The target is a 5'-nucleotidase from Actinomycetes, one of a family of enzymes that remove phosphate from nucleotides; the chain shown may be one domain of it. The binder is a nanobody, a single antibody domain that grips mainly through three loops, CDR1, CDR2 and CDR3. Residues are numbered straight along each chain, not by an antibody scheme.

Target sequence: MMRGRSIIGLDLDGVVADYTAAMRSFVAEYKSVETESLPEPVTYNLVKAGWGIDSGEEFLRIHSKAVASGLYANMPVMSGASEALRQLSDMGAHIRIVTHRLIMGGSHKRIVSDTATWLDQNEIPYMSLCFTGLKDSVGAHVYIEDSPDNISALRLSGTDVIVFDQPYNRAISGPRLMSWADGVPVISEFLEKNGQYLS

Starting binder sequence: QVQLVESGGGLVQAGGSLRLSCAASGFIFSDHKMWWYRQAPGKEREWVAAINKSGSSTWYADSVKGRFTISRDNAKNTVYLQMNSLKPEDTAVYYCNVIIFDSSNWLRMYWGQGTQVTVSA

The site combines two helical stretches of the target with nearby loops. One helical stretch supplies Q87 and M91. The other runs from V184 to K193 and mixes greasy residues (V184, P185, V186, F190) with charged ones (E189, E192, K193). Beside them lie the loop residues S173 to R176 and D182.

In the starting design, binder K33 and W35 in CDR1 meet this surface at E189, with K33 also pairing with E192 and W35 covering V184 and P185. W59 in CDR2 rests against M91. From CDR3, I99 sits on P185 and E189, F101 on E189, F190 and K193, W106 on S173, and L107 on V186. The framework helps too: Y37, for example, hydrogen-bonds to D182.

Every structure and every ranking here is a model's prediction, and none has been tested at the bench.

The first variant carries two substitutions in CDR3, F101Y/N105V, and it is a far poorer predicted binder than the starting design. F101 had lain across target E189, F190 and K193, while N105 had only slight contact with G174, P175 and F190. With both changed, the model no longer places either residue with confidence. Tyrosine adds a polar hydroxyl to a ring that had greasy company, which may hurt, but the pair can't be separated here. The working design stays as it was.

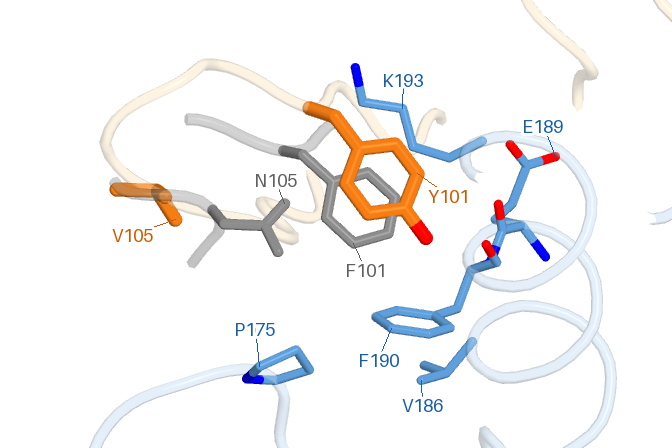
Close-up of F101Y/N105V, with old side chains gray, new ones orange and target residues P175, V186, E189, F190 and K193 blue. Each close-up shows one of several predicted models, with close polar atoms joined by dashes; only those that persist from model to model count as bonds in the text.

K33R/W106Q comes next, one substitution in CDR1 and one in CDR3. It outperforms the starting design in silico and becomes the working design. K33 already paired with target E192; R33 keeps that salt bridge, adds one to E189 and hydrogen-bonds to S188. At 106, the tryptophan's contact with S173 gives way to a glutamine resting on neighboring G174. Arginine can form more polar contacts than lysine, which probably suits this acidic patch, though the two changes share the credit.

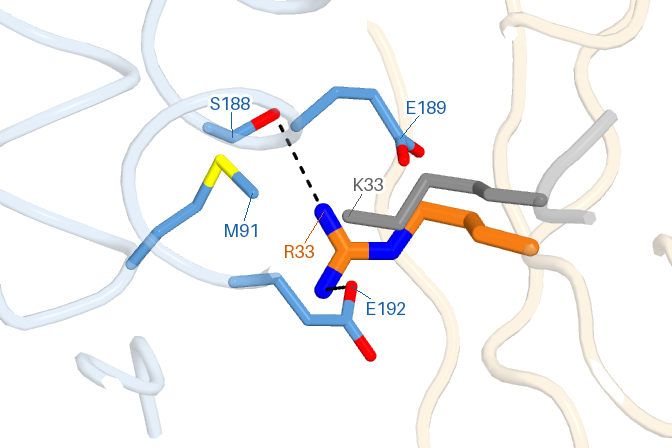
Close-up of K33R, with target residues M91, S188, E189 and E192.

Next is I100E, in CDR3, a predicted gain that is carried forward. Neither the old isoleucine nor the new glutamate holds a lasting contact with the target. The differences lie elsewhere: binder F101 and N105 both pick up P175, while R33 loses its salt bridge to E189, W47 lets go of Q87 and L107 leaves V186. That mixed picture doesn't explain the gain. It does suggest that a charged side chain is tolerated at 100, where the isoleucine had no greasy partner on the target.

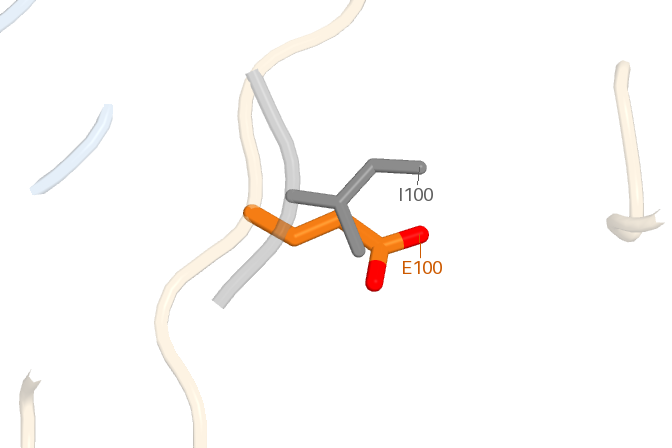
Close-up of I100E, where no target residue is close enough to be drawn.

One position earlier, I99V trims a single carbon from a CDR3 side chain, and the predicted loss is large. The working design keeps I99, which sits against target P185 and E189. With valine there, the model finds no placement it trusts. A slightly smaller side chain may fill the space by P185 less well, but so large a drop from so small a change is more than the contacts explain.

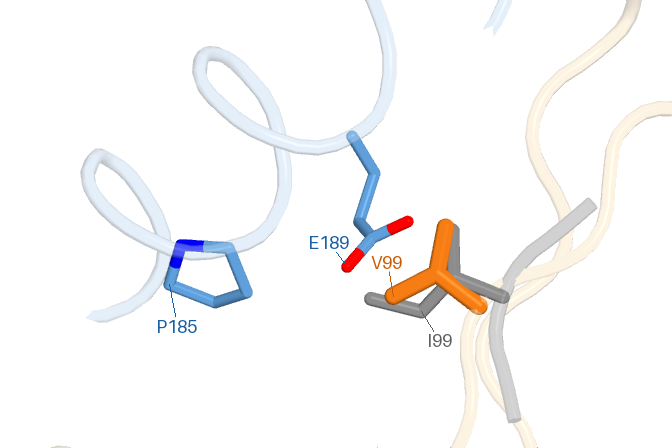
Close-up of I99V, with target residues P185 and E189.

F101E puts a negative charge at the tip of CDR3 and underperforms badly in silico, so it is set aside. In the working design F101 touches P175, E189, F190 and K193 on the target. The glutamate has no reliable placement. K193 might have welcomed it, but E189 carries the same charge and F190 offers it nothing polar, so the loss is most likely that of a broad greasy ring.

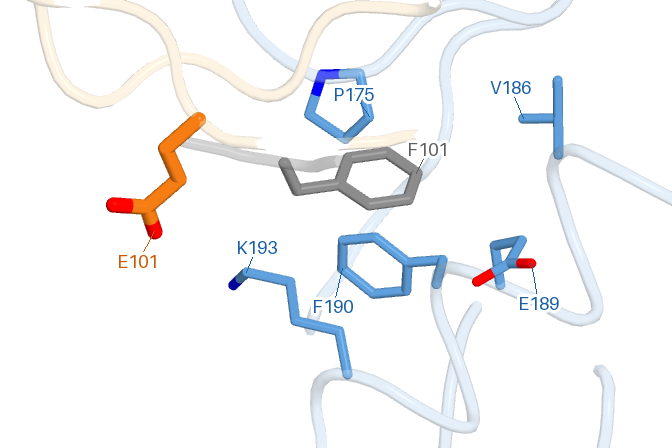
Close-up of F101E, laid onto the working design's pose, with target residues P175, V186, E189, F190 and K193.

Two CDR1 substitutions come together in R33V/W35I, a far poorer predicted binder that leaves the working design unchanged. R33 had a salt bridge to target E192 and a hydrogen bond to S188; V33 still lies against E189 and E192, but its only hydrogen bond, to E189, comes from its backbone. W35 had covered V184, P185 and E189 and hydrogen-bonded to E189, whereas I35 keeps only P185. Both changes remove polar contacts with an acidic patch, a likely reason for the loss, though not one that divides the blame.

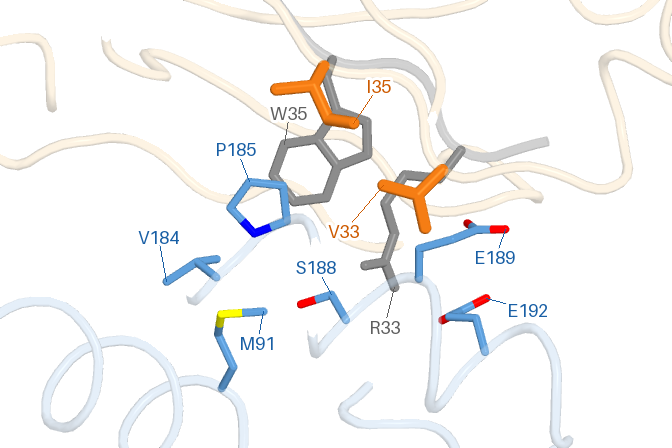
Close-up of R33V/W35I, with target residues M91, V184, P185, S188, E189 and E192.

W59V/F101L shrinks one aromatic residue in CDR2 and another in CDR3. The result is a predicted loss, plain but not among the largest, and the working design stands. V59 still reaches target M91, as W59 did. L101 holds on to F190 and K193 but gives up P175 and E189. Leucine is greasy like phenylalanine but smaller and without the flat ring, which may account for the thinner contact; how much V59 contributes is unclear.

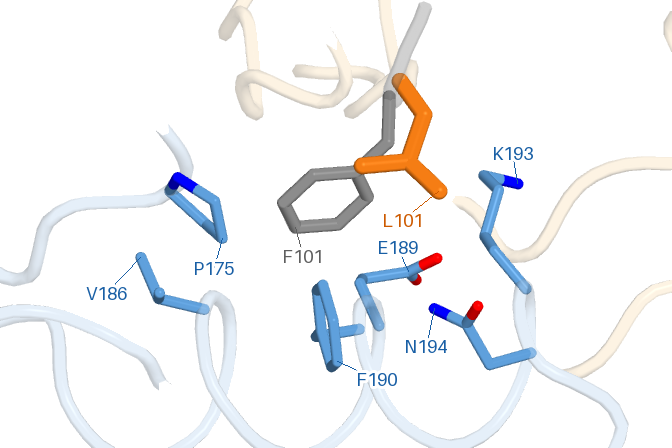
Close-up of F101L, with target residues P175, V186, E189, F190, K193 and N194.

In CDR1, H32Y makes practically no difference to the prediction, and the working design is kept. Neither histidine nor tyrosine has a lasting contact with the target at this position. That fits the flat result: a residue away from the interface has little direct say in binding.

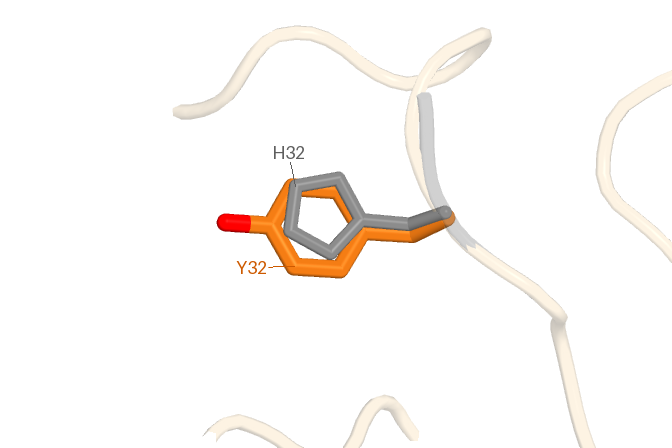
Close-up of H32Y, where no target residue is close enough to be drawn.

W35E swaps the large CDR1 tryptophan for an acid, and the predicted loss is large. W35 covers target V184 and P185 and hydrogen-bonds to E189; E35 gets no dependable placement at all. Setting a negative charge where the binder meets E189 invites repulsion, and the greasy cover over V184 and P185 goes as well. The substitution is not carried forward.

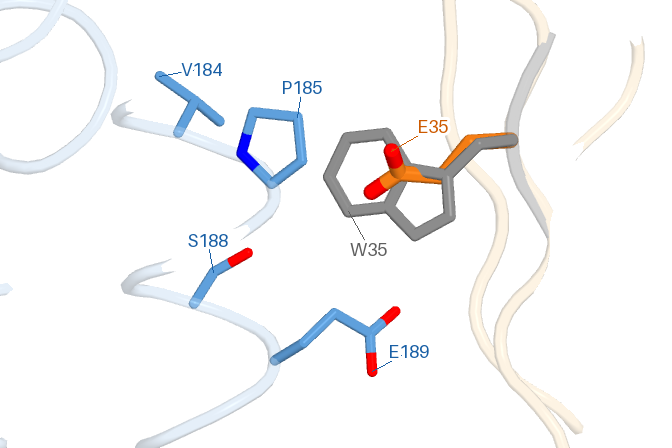
Close-up of W35E, laid onto the working design's pose, with target residues V184, P185, S188 and E189.

F101Y/Q106E returns to CDR3 with two substitutions and proves a much poorer predicted binder, so the working design holds. This time the tyrosine is placed: it touches K193 and hydrogen-bonds to N194, but it loses P175, E189 and F190. E106 has only a loose hold near S173 and G174, where Q106 had rested on G174. The new hydrogen bond seems not to repay the lost contact around the ring, though E106 may share the blame.

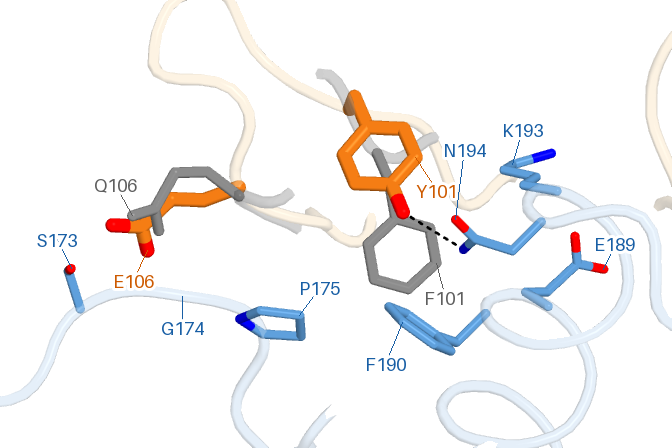
Close-up of F101Y/Q106E, with target residues S173, G174, P175, E189, F190, K193 and N194.

N105Y changes a small polar CDR3 residue to a bulky aromatic one, at a large predicted cost. N105 sits on target P175 and F190 and hydrogen-bonds to K193. Y105 manages only a light touch on G174 and P175, and the hydrogen bond is gone. Elsewhere R33 regains its salt bridge to E189 and W47 returns to Q87, without rescuing the variant. The site probably has little room for a large ring here, and N105 remains.

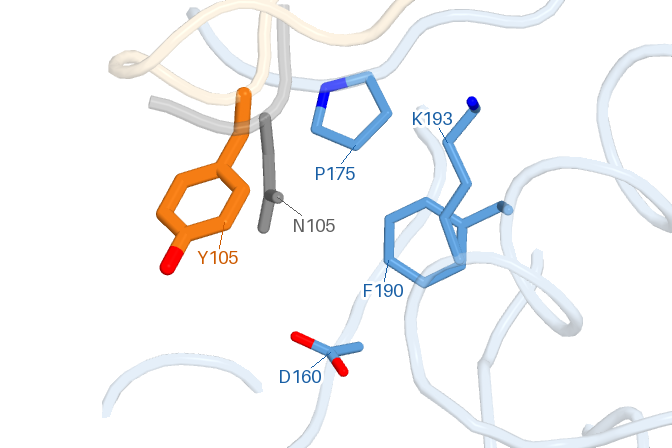
Close-up of N105Y, with target residues D160, P175, F190 and K193.

L107K, also in CDR3, is far worse in the ranking and is dropped. L107 has only a light contact with target R176 and V186, yet the lysine leaves the model without a confident placement. A positive charge beside R176 is likely to be repelled, and V186 offers it no polar partner.

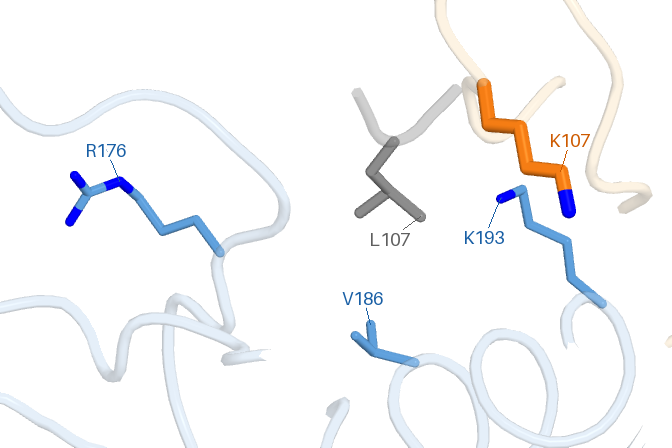
Close-up of L107K, laid onto the working design's pose, with target residues R176, V186 and K193.

F101T tries a small, partly polar side chain at the tip of CDR3, and it too brings a large predicted loss. The phenylalanine's contacts with P175, E189, F190 and K193 have no counterpart, because threonine is not placed with confidence. It is probably too small to span that surface. F101 stays.

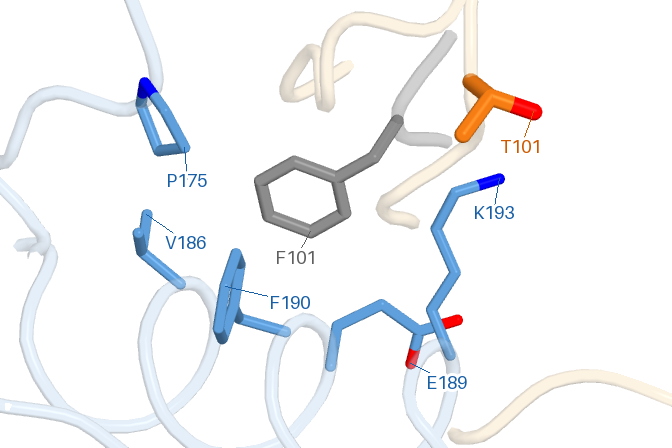
Close-up of F101T, with target residues P175, V186, E189, F190 and K193.

R33F/F101K puts an aromatic residue in CDR1 and a positive charge in CDR3. It ranks far below the working design, which is retained. Neither new residue has a trusted position. F33 cannot form the salt bridge that R33 makes with target E192, and K101 brings its charge close to K193. Either could be harmful, and the pair leaves the shares unknown.

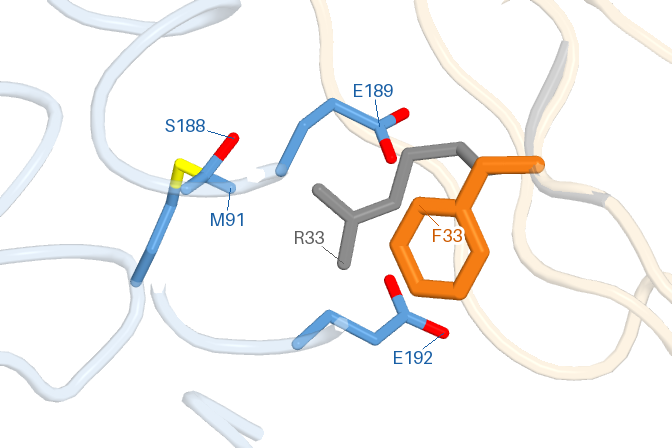
Close-up of R33F, laid onto the working design's pose, with target residues M91, S188, E189 and E192.

W35I, now without a partner, is again a far poorer predicted binder. I35 keeps just a faint contact with target P185, losing V184 and the hydrogen bond to E189. Isoleucine is greasy but smaller, and it has no side-chain group that can hydrogen-bond. This substitution is therefore enough to produce a large loss by itself, while the part R33V played earlier stays open. W35 is kept.

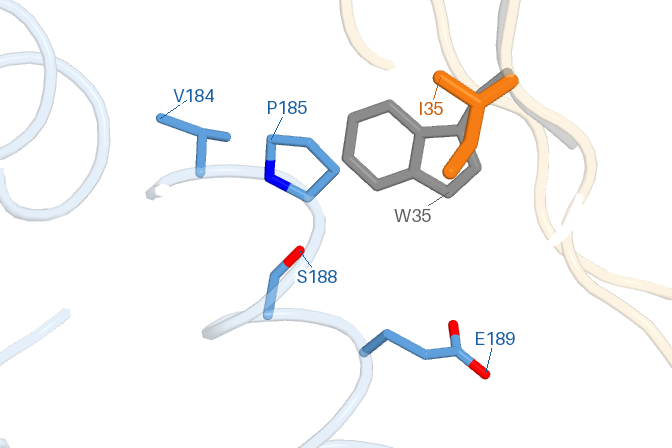
Close-up of W35I, with target residues V184, P185, S188 and E189.

R33Y, also alone, costs the design heavily in the prediction. R33 bonds to S188 and pairs with E192 on the target; Y33 has no confident placement. Tyrosine can hydrogen-bond but carries no positive charge to answer E189 and E192, which is the likeliest reason. The working design keeps its arginine.

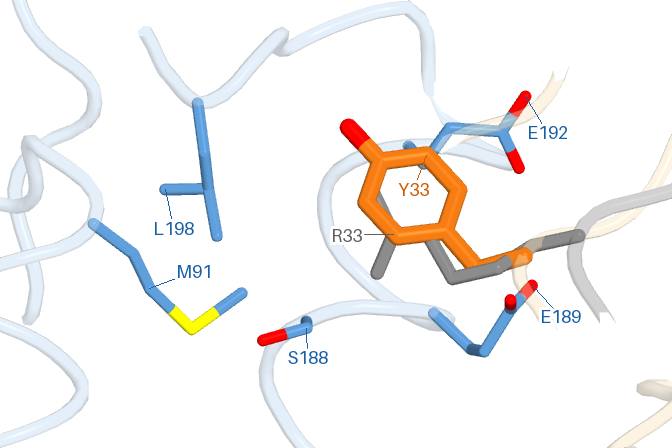
Close-up of R33Y, with target residues M91, S188, E189, E192 and L198.

W59L, in CDR2, is a better predicted binder and becomes the working design. Leucine keeps the contact with target M91 that tryptophan had, and L107 and M109 in CDR3 gain V186 and D182. A flexible greasy side chain seems a good match for methionine, though the contacts alone don't show why it should beat tryptophan.

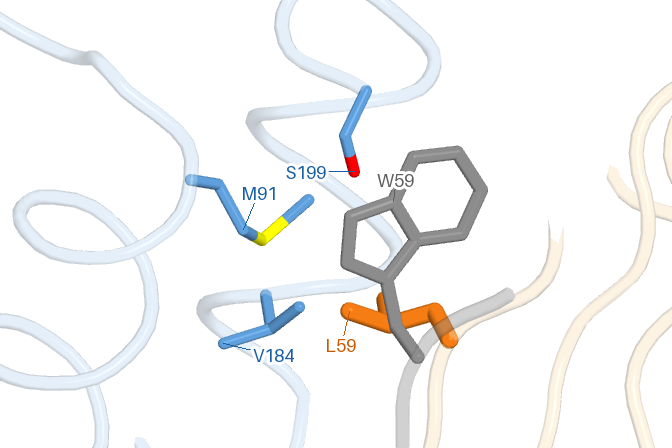
Close-up of W59L, with target residues M91, V184 and S199.

F101N places a small polar side chain at the tip of CDR3, and the predicted loss is large. N101 keeps no lasting contact with the target. E100 gains a salt bridge to K193 and L107 shifts to F190 and K193, but N105 loses its hydrogen bond to K193. Asparagine is probably too small and too polar to replace the ring, so this substitution is not kept.

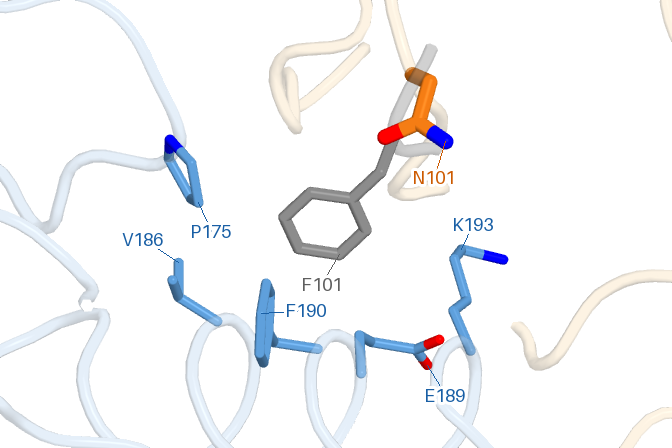
Close-up of F101N, with target residues P175, V186, E189, F190 and K193.

The best design overall is therefore the one that carries K33R, W59L, I100E and W106Q. It ranks far above the starting design, and the model is moderately confident in its interface.

Final binder sequence: QVQLVESGGGLVQAGGSLRLSCAASGFIFSDHRMWWYRQAPGKEREWVAAINKSGSSTLYADSVKGRFTISRDNAKNTVYLQMNSLKPEDTAVYYCNVIEFDSSNQLRMYWGQGTQVTVSA

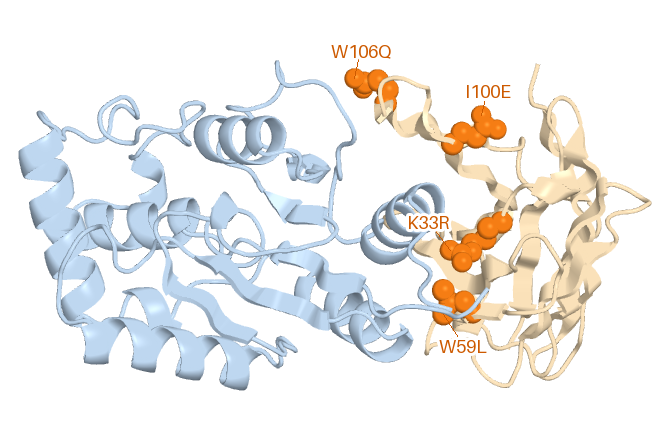
The whole final complex, target pale blue and binder pale orange, with the side chains that differ from the start shown as orange spheres.

What the predictions favor for this target is a greasy core with a positive charge at its edge. Position 101 wants phenylalanine: acidic and small polar replacements lose heavily on their own, and tyrosine, leucine and lysine all appear in losing variants, though always with a second change. Position 35 wants tryptophan, which covers V184 and P185 and hydrogen-bonds to E189; isoleucine and glutamate both fail there. Position 99 favors isoleucine over even the slightly smaller valine.

Position 33 faces E189 and E192 and favors a positive charge. Arginine is the choice to keep, although its edge over lysine was seen only alongside W106Q. Tyrosine fails there alone, and valine and phenylalanine fail in company. Position 105 suits asparagine, which can reach K193; a bulky tyrosine does not fit. Position 107 should stay greasy and avoid a positive charge near R176. At 59, leucine against M91 is favored over tryptophan.

Positions 32 and 100 make no lasting contact of their own, so they leave more freedom: tyrosine at 32 changes nothing, and glutamate at 100 helps for reasons the contacts leave unclear. The main things to avoid are shrinking the core residues, placing negative charge against E189, and placing positive charge beside R176 or K193.